Mutations in an antibody Fv designed against TonB

The target was the energy transducer TonB from Sphingomonadaceae: PPGIVQGGDIGAQMVAGKPPRYPIESRRKREQGTVVLALTLGLDGAVESLSIARSSGFARLDDAARDAVRGWRWRPMVRDGQPVRVRGVVEIPFVLRSDAA

The starting antibody Fv was: VH: EVQLVESGGGLVQPGGSLRLSCAASGFILSDYEMHWVRQAPGKGLEWVASIDLFQDNTYYADSVKGRFTISADTSKNTAYLQMNSLRAEDTAVYYCARSNWFSRRGGFQYWGQGTLVTVSS VL: DIQMTQSPSSLSASVGDRVTITCRASQSISSYLAWYQQKPGKAPKLLIYSASSLQSGVPSRFSGSRSGTDFTLTISSLQPEDFATYYCQQRRDYRYTFGQGTKVEIK

This is the structural model for those sequences.
Amino acid sequence: PPGIVQGGDIGAQMVAGKPPRYPIESRRKREQGTVVLALTLGLDGAVESLSIARSSGFARLDDAARDAVRGWRWRPMVRDGQPVRVRGVVEIPFVLRSDAA
Amino acid sequence: EVQLVESGGGLVQPGGSLRLSCAASGFILSDYEMHWVRQAPGKGLEWVASIDLFQDNTYYADSVKGRFTISADTSKNTAYLQMNSLRAEDTAVYYCARSNWFSRRGGFQYWGQGTLVTVSS
Amino acid sequence: DIQMTQSPSSLSASVGDRVTITCRASQSISSYLAWYQQKPGKAPKLLIYSASSLQSGVPSRFSGSRSGTDFTLTISSLQPEDFATYYCQQRRDYRYTFGQGTKVEIK
Repeated sequence: PPGIVQGGDIGAQMVAGKPPRYPIESRRKREQGTVVLALTLGLDGAVESLSIARSSGFARLDDAARDAVRGWRWRPMVRDGQPVRVRGVVEIPFVLRSDAA
Repeated sequence: EVQLVESGGGLVQPGGSLRLSCAASGFILSDYEMHWVRQAPGKGLEWVASIDLFQDNTYYADSVKGRFTISADTSKNTAYLQMNSLRAEDTAVYYCARSNWFSRRGGFQYWGQGTLVTVSS
Repeated sequence: DIQMTQSPSSLSASVGDRVTITCRASQSISSYLAWYQQKPGKAPKLLIYSASSLQSGVPSRFSGSRSGTDFTLTISSLQPEDFATYYCQQRRDYRYTFGQGTKVEIK
């Protein structure tokens, strides 16, 4: 049986998924931060497990990131002709910056 | 198929204004980051501005801050660059580009063909 | 601001040669670096993202690497279609800075 391959930062390799919404209350309160999610991709490229590796410091932001990433899809990884499970991380930034125009 | 088509370039005098458009097809504009990058004749690439519609952020290069405004109209699936107080050094081909909305680790995967802006007396 | 210093500014090479282009960041940018190829009259094309990850559809002769603030694009065996100008781009801050470019010409 195939083992688990370490994929590192796999966010850029995502092939399907909707972005997280910036929670309205977080925007009003100007809450910002980056959520780091740890995940395992199954043999079909779907998310099998998902946890917060590093909190943004705000539960609403953490929840928004988790909810979005749970539905994301990756292309199945194949090693030596067999599909493998992948362990990786995804970084989701929540940033409230607009330059004056 | 993803396509980006720039328009609105032309000849303008110093101090003038132009608005560039980047019409997007094959994807929903608000799901991605959009960028403007320019290239003066015979010169390298220079990032100009970016917009992130899902987090409502805009970013500008120092050379254009206060003069240029990036925006988008999601109902027309089009991004814009309003350029005011144009200077000769703004002469360039202007490209629009798309990147994944969430990761600074990804690159600008899709580019338009460019539109030429010439600022000359 | 993060400055990206690219070298060499140009080089001449023959088909089959191993070509190496370097880009140095003025401060740490982690792996937030991309490489692009541009042919005359065309828009740039993404080759490498995240310093070393190959974009879909890019031939495996292209590779990227990082050592501290030094980044390298390598073409293991140059092909006729690889004669172009190459740019690095940092993506660490929200002020996406390009290097000056490296023109690869036929010898």

The site comprised target Asp9, much of the stretch from Gly11 to Tyr22, Arg27, Trp72, and the strand and loop from Glu91 to Ala101. Numbering is sequential along each chain rather than by an antibody scheme. All structures and binding effects described here were computed, not measured.

The first candidate had tyrosine in place of heavy-chain Asp31 in CDR-H1. What the aspartate touched was unknown, because the starting design could not be reliably placed on TonB. The candidate ranked far higher and became the current lead. Tyr31 lay against target Lys18 and Pro19, whose aliphatic surfaces probably suited an aromatic ring better than a small carboxylate.

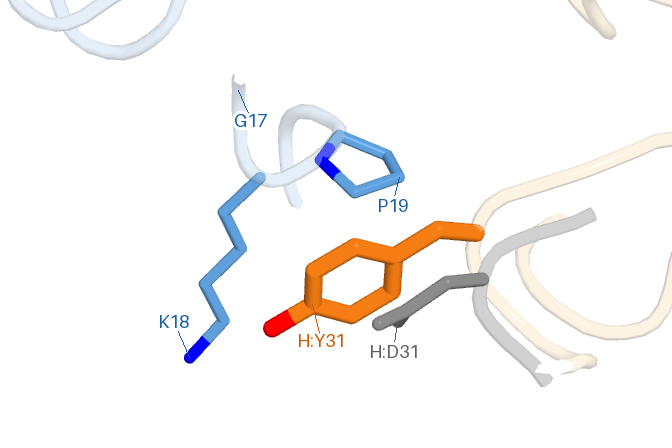
Tyrosine in place of heavy-chain Asp31 near target Gly17, Lys18 and Pro19, with the old side chain gray, the new one orange and target residues blue. Here and below, any dashes link polar atoms that lie close in one sampled model; the text goes by what most predictions agree on, which may be fewer bonds.

In CDR-H2, serine in place of heavy-chain Phe54 was combined with glycine in place of heavy-chain Asp56. Phe54 had rested on target Pro19, while Asp56 had grazed target Arg27 and Ser98. The pair was predicted to bind far better, and both mutations entered the current lead. Ser54 still met Pro19, and the Gly56 backbone hydrogen-bonded to Ser98. Smaller residues may have let the loop settle, though their separate contributions were unknown.

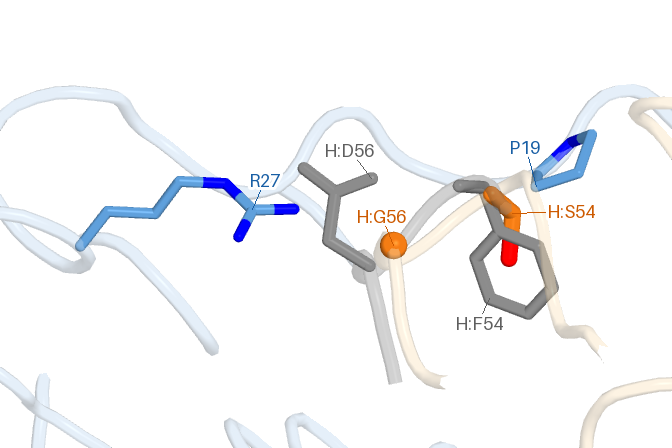
Serine and glycine in place of heavy-chain Phe54 and Asp56, with target Pro19 and Arg27.

Threonine was tried in place of heavy-chain Ile28, a CDR-H1 residue with no lasting target contact. This candidate underperformed the current lead in silico. Thr28 made no steady contact either, but heavy-chain Tyr31 lost its packing against target Gly17, suggesting an indirect effect on the loop.

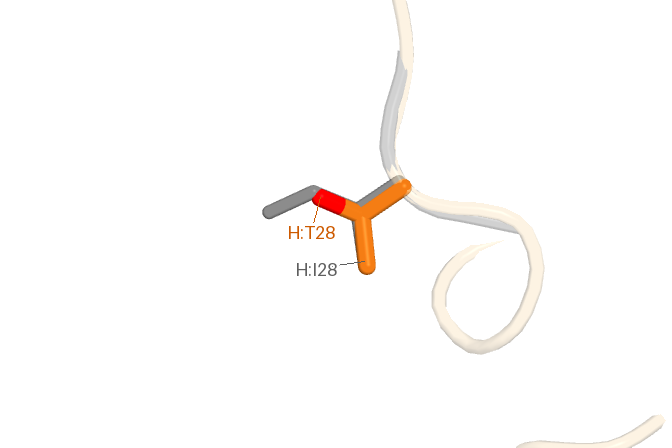
Threonine in place of heavy-chain Ile28.

The next candidate had phenylalanine in place of heavy-chain Tyr32, which had brushed target Val15, and aspartate in place of heavy-chain Arg105, which had formed a salt bridge from CDR-H3 to target Asp9. It was expected to be a much weaker binder. Phe32 had no steady partner, Asp105 sat close to Asp9, and heavy-chain hydrogen bonds to target Ser98 and Ala101 disappeared. Turning attraction into repulsion was a likely cause, although that mutation was not tested alone.

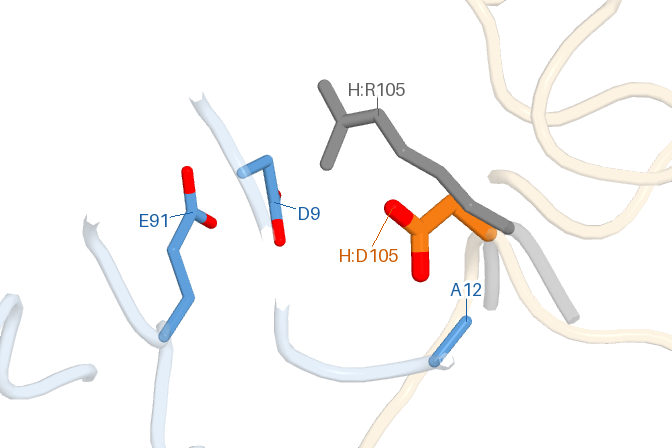
Aspartate in place of heavy-chain Arg105, with target Asp9, Ala12 and Glu91.

Three mutations came together: phenylalanine in place of heavy-chain Tyr31, asparagine in place of heavy-chain Gln55, and leucine in place of light-chain framework Tyr49. Tyr31 had covered target Gly17 to Pro19, and Tyr49 had met target Ala12. Gln55 had lain against target Tyr22, hydrogen-bonding through its backbone to target Arg27 and through its side chain to the backbone of target Pro93 and Val95. The candidate ranked far lower and yielded no reliable complex. A shorter amide may have failed to reach the target backbone, but either tyrosine could also have mattered.

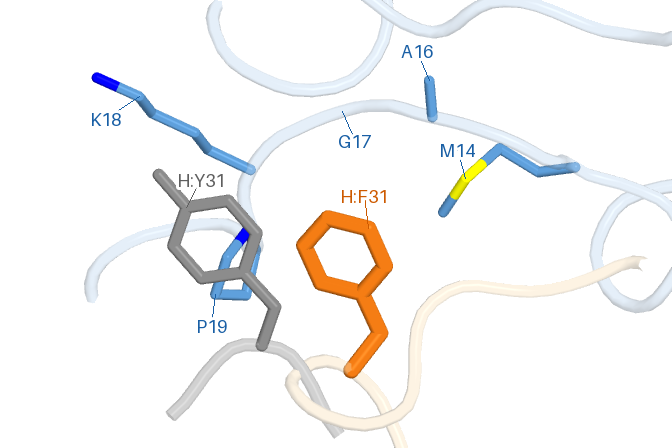
Phenylalanine in place of heavy-chain Tyr31, near target Gly17, Lys18 and Pro19.

Valine in place of heavy-chain Ser30 in CDR-H1 accompanied tyrosine in place of light-chain Asp93 in CDR-L3. Ser30 had only skimmed target Pro19, and Asp93 had no consistent target contact. Together the mutations were predicted to weaken binding greatly. The Fv could no longer be placed with confidence, which those sparse contacts did not explain.

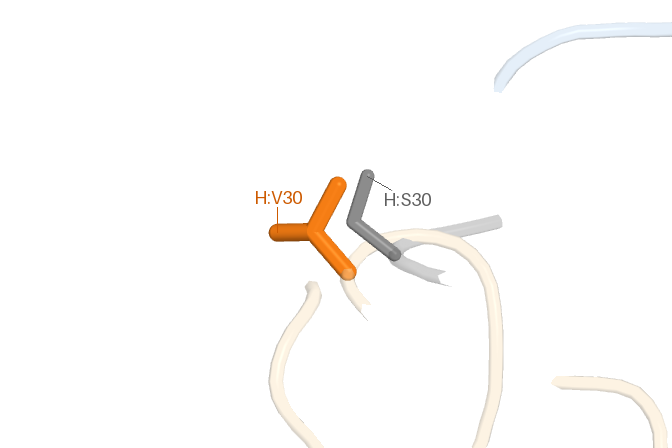
Valine in place of heavy-chain Ser30.

Another candidate carried serine in place of heavy-chain Gly56 and, in CDR-L3, isoleucine and leucine in place of light-chain Tyr94 and Arg95. Gly56 had bonded to target Ser98, Tyr94 had grazed target Val95 and Arg97, and Arg95 had formed a salt bridge with target Asp99 despite lying near Arg97. It underperformed by a wide margin in silico. Ile94 packed against Arg97, but Ser56 and Leu95 held no steady contacts, and heavy-chain Trp101 came away from target Trp72. The lost polar interactions plausibly contributed.

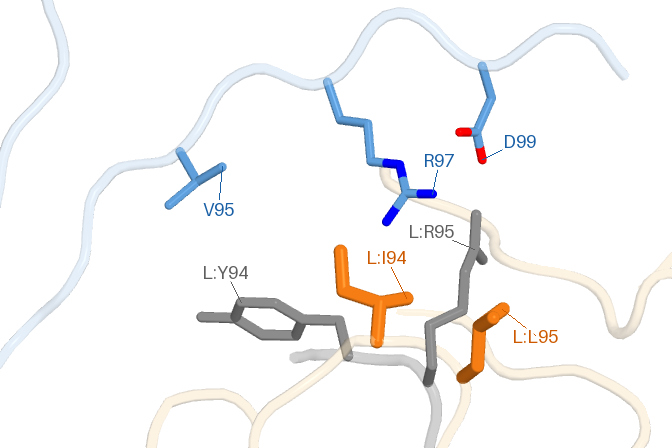
Isoleucine and leucine in place of light-chain Tyr94 and Arg95, with target Val95, Arg97 and Asp99.

Phenylalanine alone was then put in place of light-chain Tyr94, at the edge of target Val95 and Arg97. The candidate ranked lower than the current lead. Phe94 did pack against Val95, so the contacts left the result unexplained; the hydroxyl may have suited these partly polar surroundings.

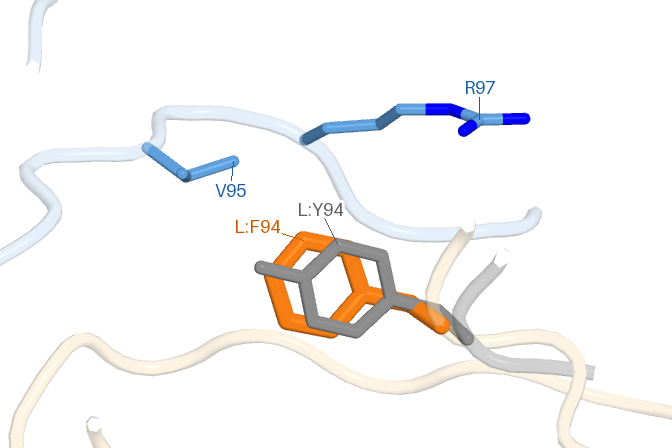
Phenylalanine in place of light-chain Tyr94, with target Val95 and Arg97.

Glutamate was introduced in place of heavy-chain Tyr59, a CDR-H2 residue lying against target Arg97. This candidate was predicted to bind worse. Glu59 kept the packing and added a salt bridge to Arg97, and heavy-chain Thr58 gained a side-chain hydrogen bond to target Asp99. However, backbone bonds from heavy-chain Gly56 and Thr58 to the target's Ser98–Asp99 segment were lost, perhaps outweighing the new charge pair.

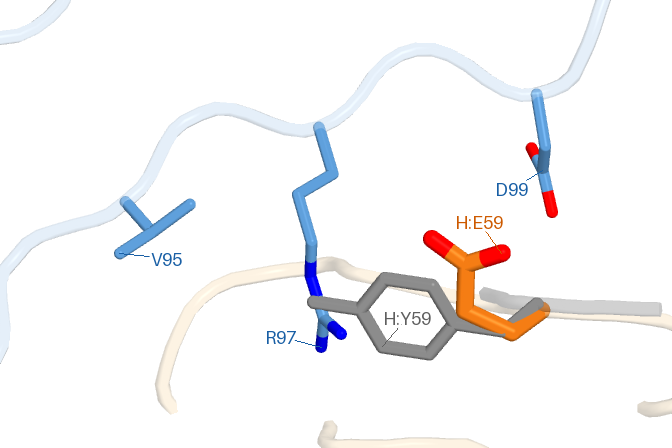
Glutamate in place of heavy-chain Tyr59, with target Val95, Arg97 and Asp99.

Leucine was tested in place of heavy-chain Gly56, whose backbone had bonded to target Ser98. The mutation was predicted to weaken binding. That bond survived, but the side chain gained no contact, so the loop may simply have favored glycine's conformational freedom.

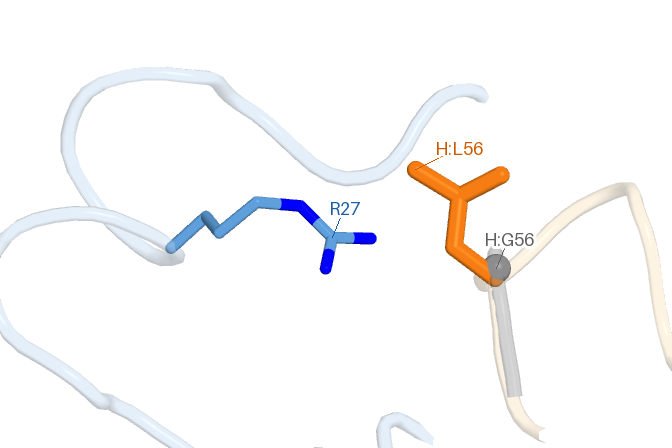
Leucine in place of heavy-chain Gly56, with target Arg27.

Arginine in place of heavy-chain Ser30 was paired with the original phenylalanine in place of heavy-chain Ser54. Both serines had touched target Pro19, Ser30 only lightly. The result ranked far lower. Arg30 found no steady partner, and although Phe54 met Pro19, heavy-chain Gln55 lost target Tyr22 and Val95, and heavy-chain Trp101 lost target Trp72. Heavy-chain Asn100 gained a bond to the backbone of target Ala12. Bulk at position 54 may have displaced its neighbors, though an effect of Arg30 could not be excluded.

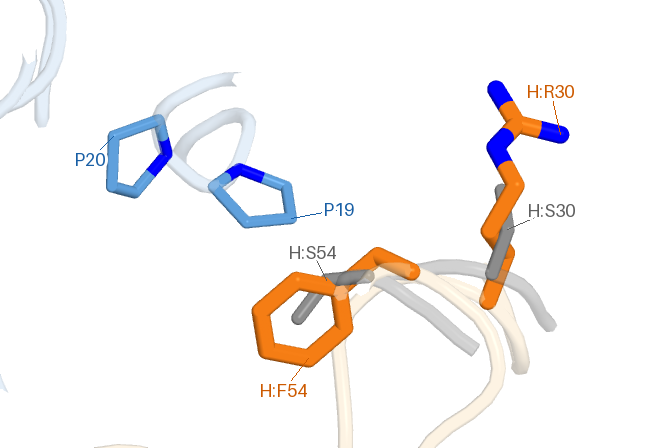
Phenylalanine and arginine in place of heavy-chain Ser54 and Ser30, with target Pro19 and Pro20.

The heavy chain next received valine in place of Tyr32, tryptophan in place of Asn57 and tyrosine in place of Arg105. Tyr32 had brushed target Val15, and Arg105 had paired with target Asp9. Asn57, in CDR-H2, had hydrogen-bonded to the backbone of target Val95 and Arg97 while packing against the latter. A far weaker binder was expected, and no dependable pose emerged. Removing both the amide and the positive charge probably cost polar anchors, but their effects could not be separated.

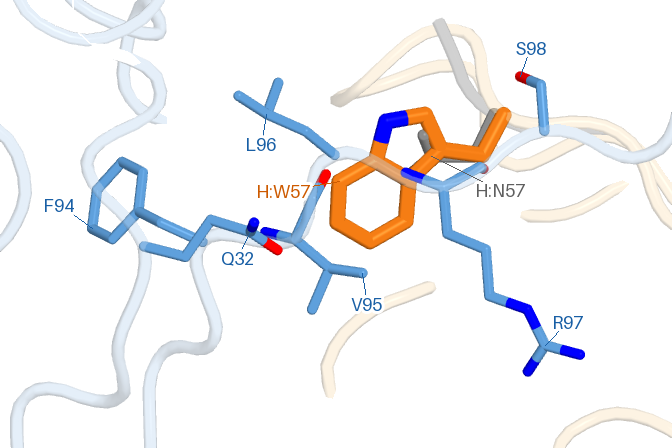
Tryptophan in place of heavy-chain Asn57, overlaid on the earlier design's pose near target Phe94 to Ser98.

Tyrosine in place of heavy-chain Phe102 added a hydroxyl to a CDR-H3 ring that had nestled among target Gly11, Met14, Trp72, Val90, Ile92 and Pro93. The candidate was predicted to bind far worse. Tyr102 only grazed Ile92 and Pro93, and heavy-chain Trp101 lost Pro93, although heavy-chain Arg105 gained a salt bridge to target Glu91. This hydrophobic pocket apparently could not accommodate the polar group.

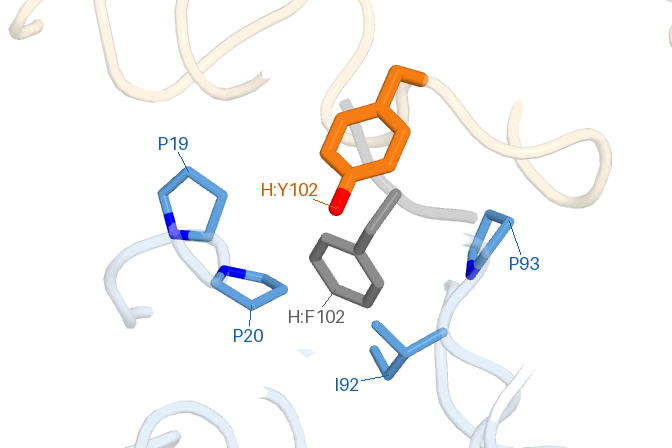
Tyrosine in place of heavy-chain Phe102, with the old binder overlaid on the new pose near target Pro19, Pro20, Ile92 and Pro93.

A further candidate had arginines in place of heavy-chain Ser30 and Thr58, and threonine in place of heavy-chain Ser103. Ser30 had skimmed target Pro19, Ser103 had skimmed target Gly11 and Ala12, and the Thr58 backbone had bonded to target Ser98 and Asp99. It underperformed in silico. Those contacts largely persisted and heavy-chain Arg105 paired with target Glu91, but other heavy-chain contacts with target Gly17, Ser98 and Ala101 were lost, suggesting an indirect cost.

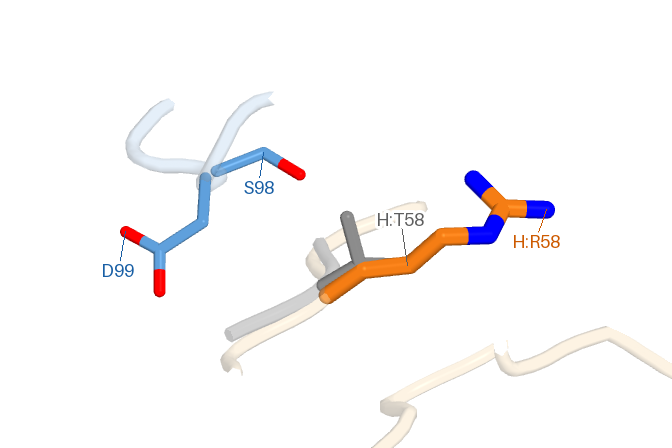
Arginine in place of heavy-chain Thr58, with target Ser98 and Asp99.

Phenylalanine in place of heavy-chain Asn57 was joined by histidine in place of light-chain Asp93. Asn57 had bonded to the backbone of target Val95 and Arg97, whereas Asp93 had no regular target partner. The pair ranked far lower. Phe57 touched Arg97 without those bonds, and His93 remained unengaged. The pose shifted, with heavy-chain Gln55 losing target Tyr22, Arg27 and Pro93 as new contacts formed at target Glu91 and Ala12. The missing amide may have let CDR-H2 slip.

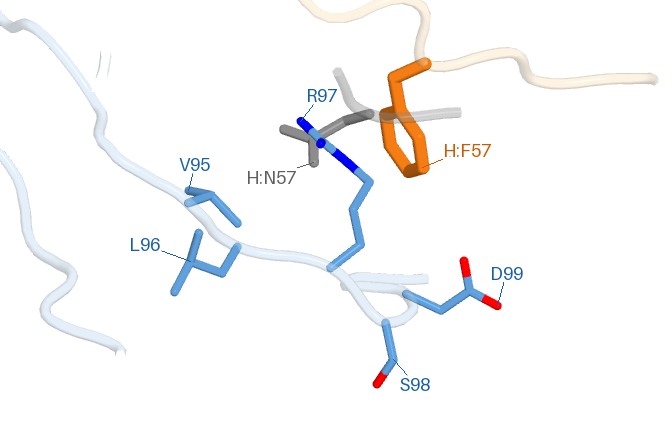
Phenylalanine in place of heavy-chain Asn57, with target Val95 to Asp99.

The heavy chain was then given threonine in place of Ile28 and alanine in place of Glu33 in CDR-H1, with asparagine in place of Asp52 in CDR-H2. None of the old residues had steadily touched TonB. This candidate outperformed the current lead in silico and replaced it. The new residues made no steady contacts either. Heavy-chain Thr58 gained hydrogen bonds to target Ser98 and the Asp99 backbone, while heavy-chain Gly56 lost its bond to Ser98, and heavy-chain Asn57 and Lys65 lost packing against target Arg97 and Asp99, respectively. Since Thr28 alone had ranked lower, removing one or both acidic groups may have helped indirectly.

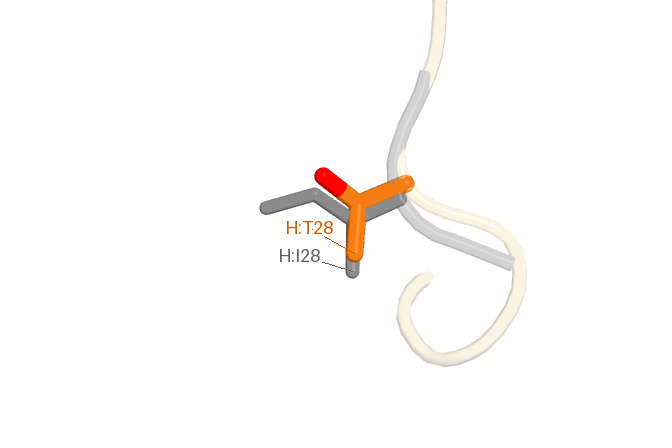
Threonine in place of heavy-chain Ile28.

On this background, tyrosine was put in place of heavy-chain Asn57, which had still bonded to the backbone of target Val95 and Arg97. The candidate was expected to be a weaker binder. Tyr57 traded those bonds for packing against target Val95 and Ser98; heavy-chain Tyr59 gained contact with target Asp99, and heavy-chain Gln55 lost target Tyr22. As with the other aromatics tried here, a ring seemed a poor substitute for the amide.

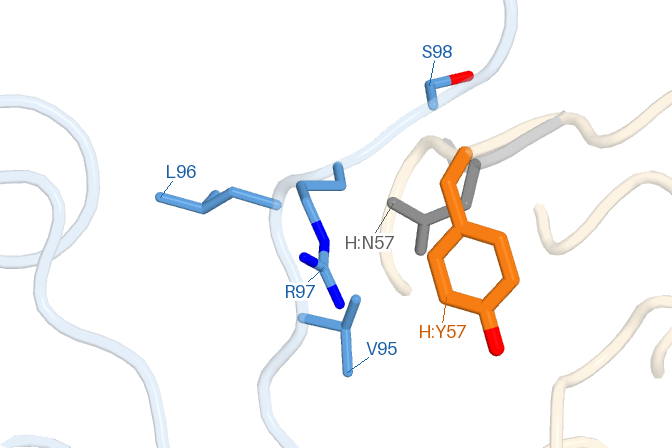
Tyrosine in place of heavy-chain Asn57, with target Val95 to Ser98.

The best design overall carried heavy-chain Thr28, Tyr31, Ala33, Asn52, Ser54 and Gly56, with the light chain unchanged. It ranked far higher than the starting design and had a confidently predicted interface. Its sequence was: VH: EVQLVESGGGLVQPGGSLRLSCAASGFTLSYYAMHWVRQAPGKGLEWVASINLSQGNTYYADSVKGRFTISADTSKNTAYLQMNSLRAEDTAVYYCARSNWFSRRGGFQYWGQGTLVTVSS VL: DIQMTQSPSSLSASVGDRVTITCRASQSISSYLAWYQQKPGKAPKLLIYSASSLQSGVPSRFSGSRSGTDFTLTISSLQPEDFATYYCQQRRDYRYTFGQGTKVEIK

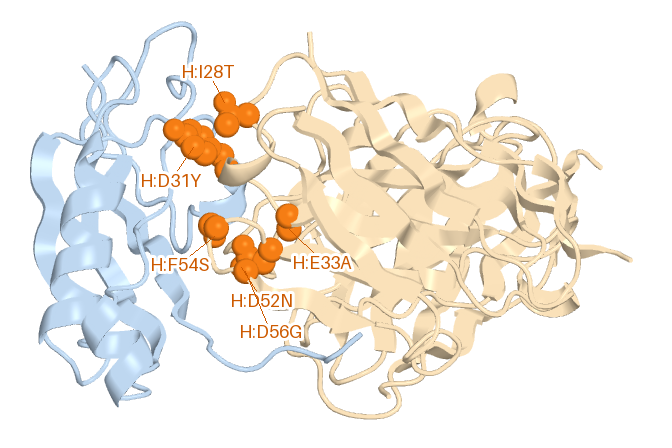
The final complex, with TonB pale blue, the Fv pale orange and side chains that differ from the start as orange spheres.

The predictions favored aromatic residues on TonB's nonpolar surfaces: heavy-chain Tyr31 over target Gly17 to Pro19, heavy-chain Trp101 against the target's prolines and Trp72, and heavy-chain Phe102 among target Met14, Trp72, Ile92 and Pro93. Along target Pro93 to Asp99, they favored hydrogen bonds from heavy-chain Gln55, Asn57 and Thr58, with small residues at heavy-chain positions 54 and 56. Positive charges faced the target's aspartates, with heavy-chain Arg105 at Asp9 and both heavy-chain Lys65 and light-chain Arg95 at Asp99, though none was tested alone. Neutral residues at heavy-chain positions 33 and 52 were supported only in combination. The predictions argued against a hydroxyl on heavy-chain Phe102, aromatics at heavy-chain position 57, bulk at 56, glutamate at 59, and removal of the hydroxyl from light-chain Tyr94.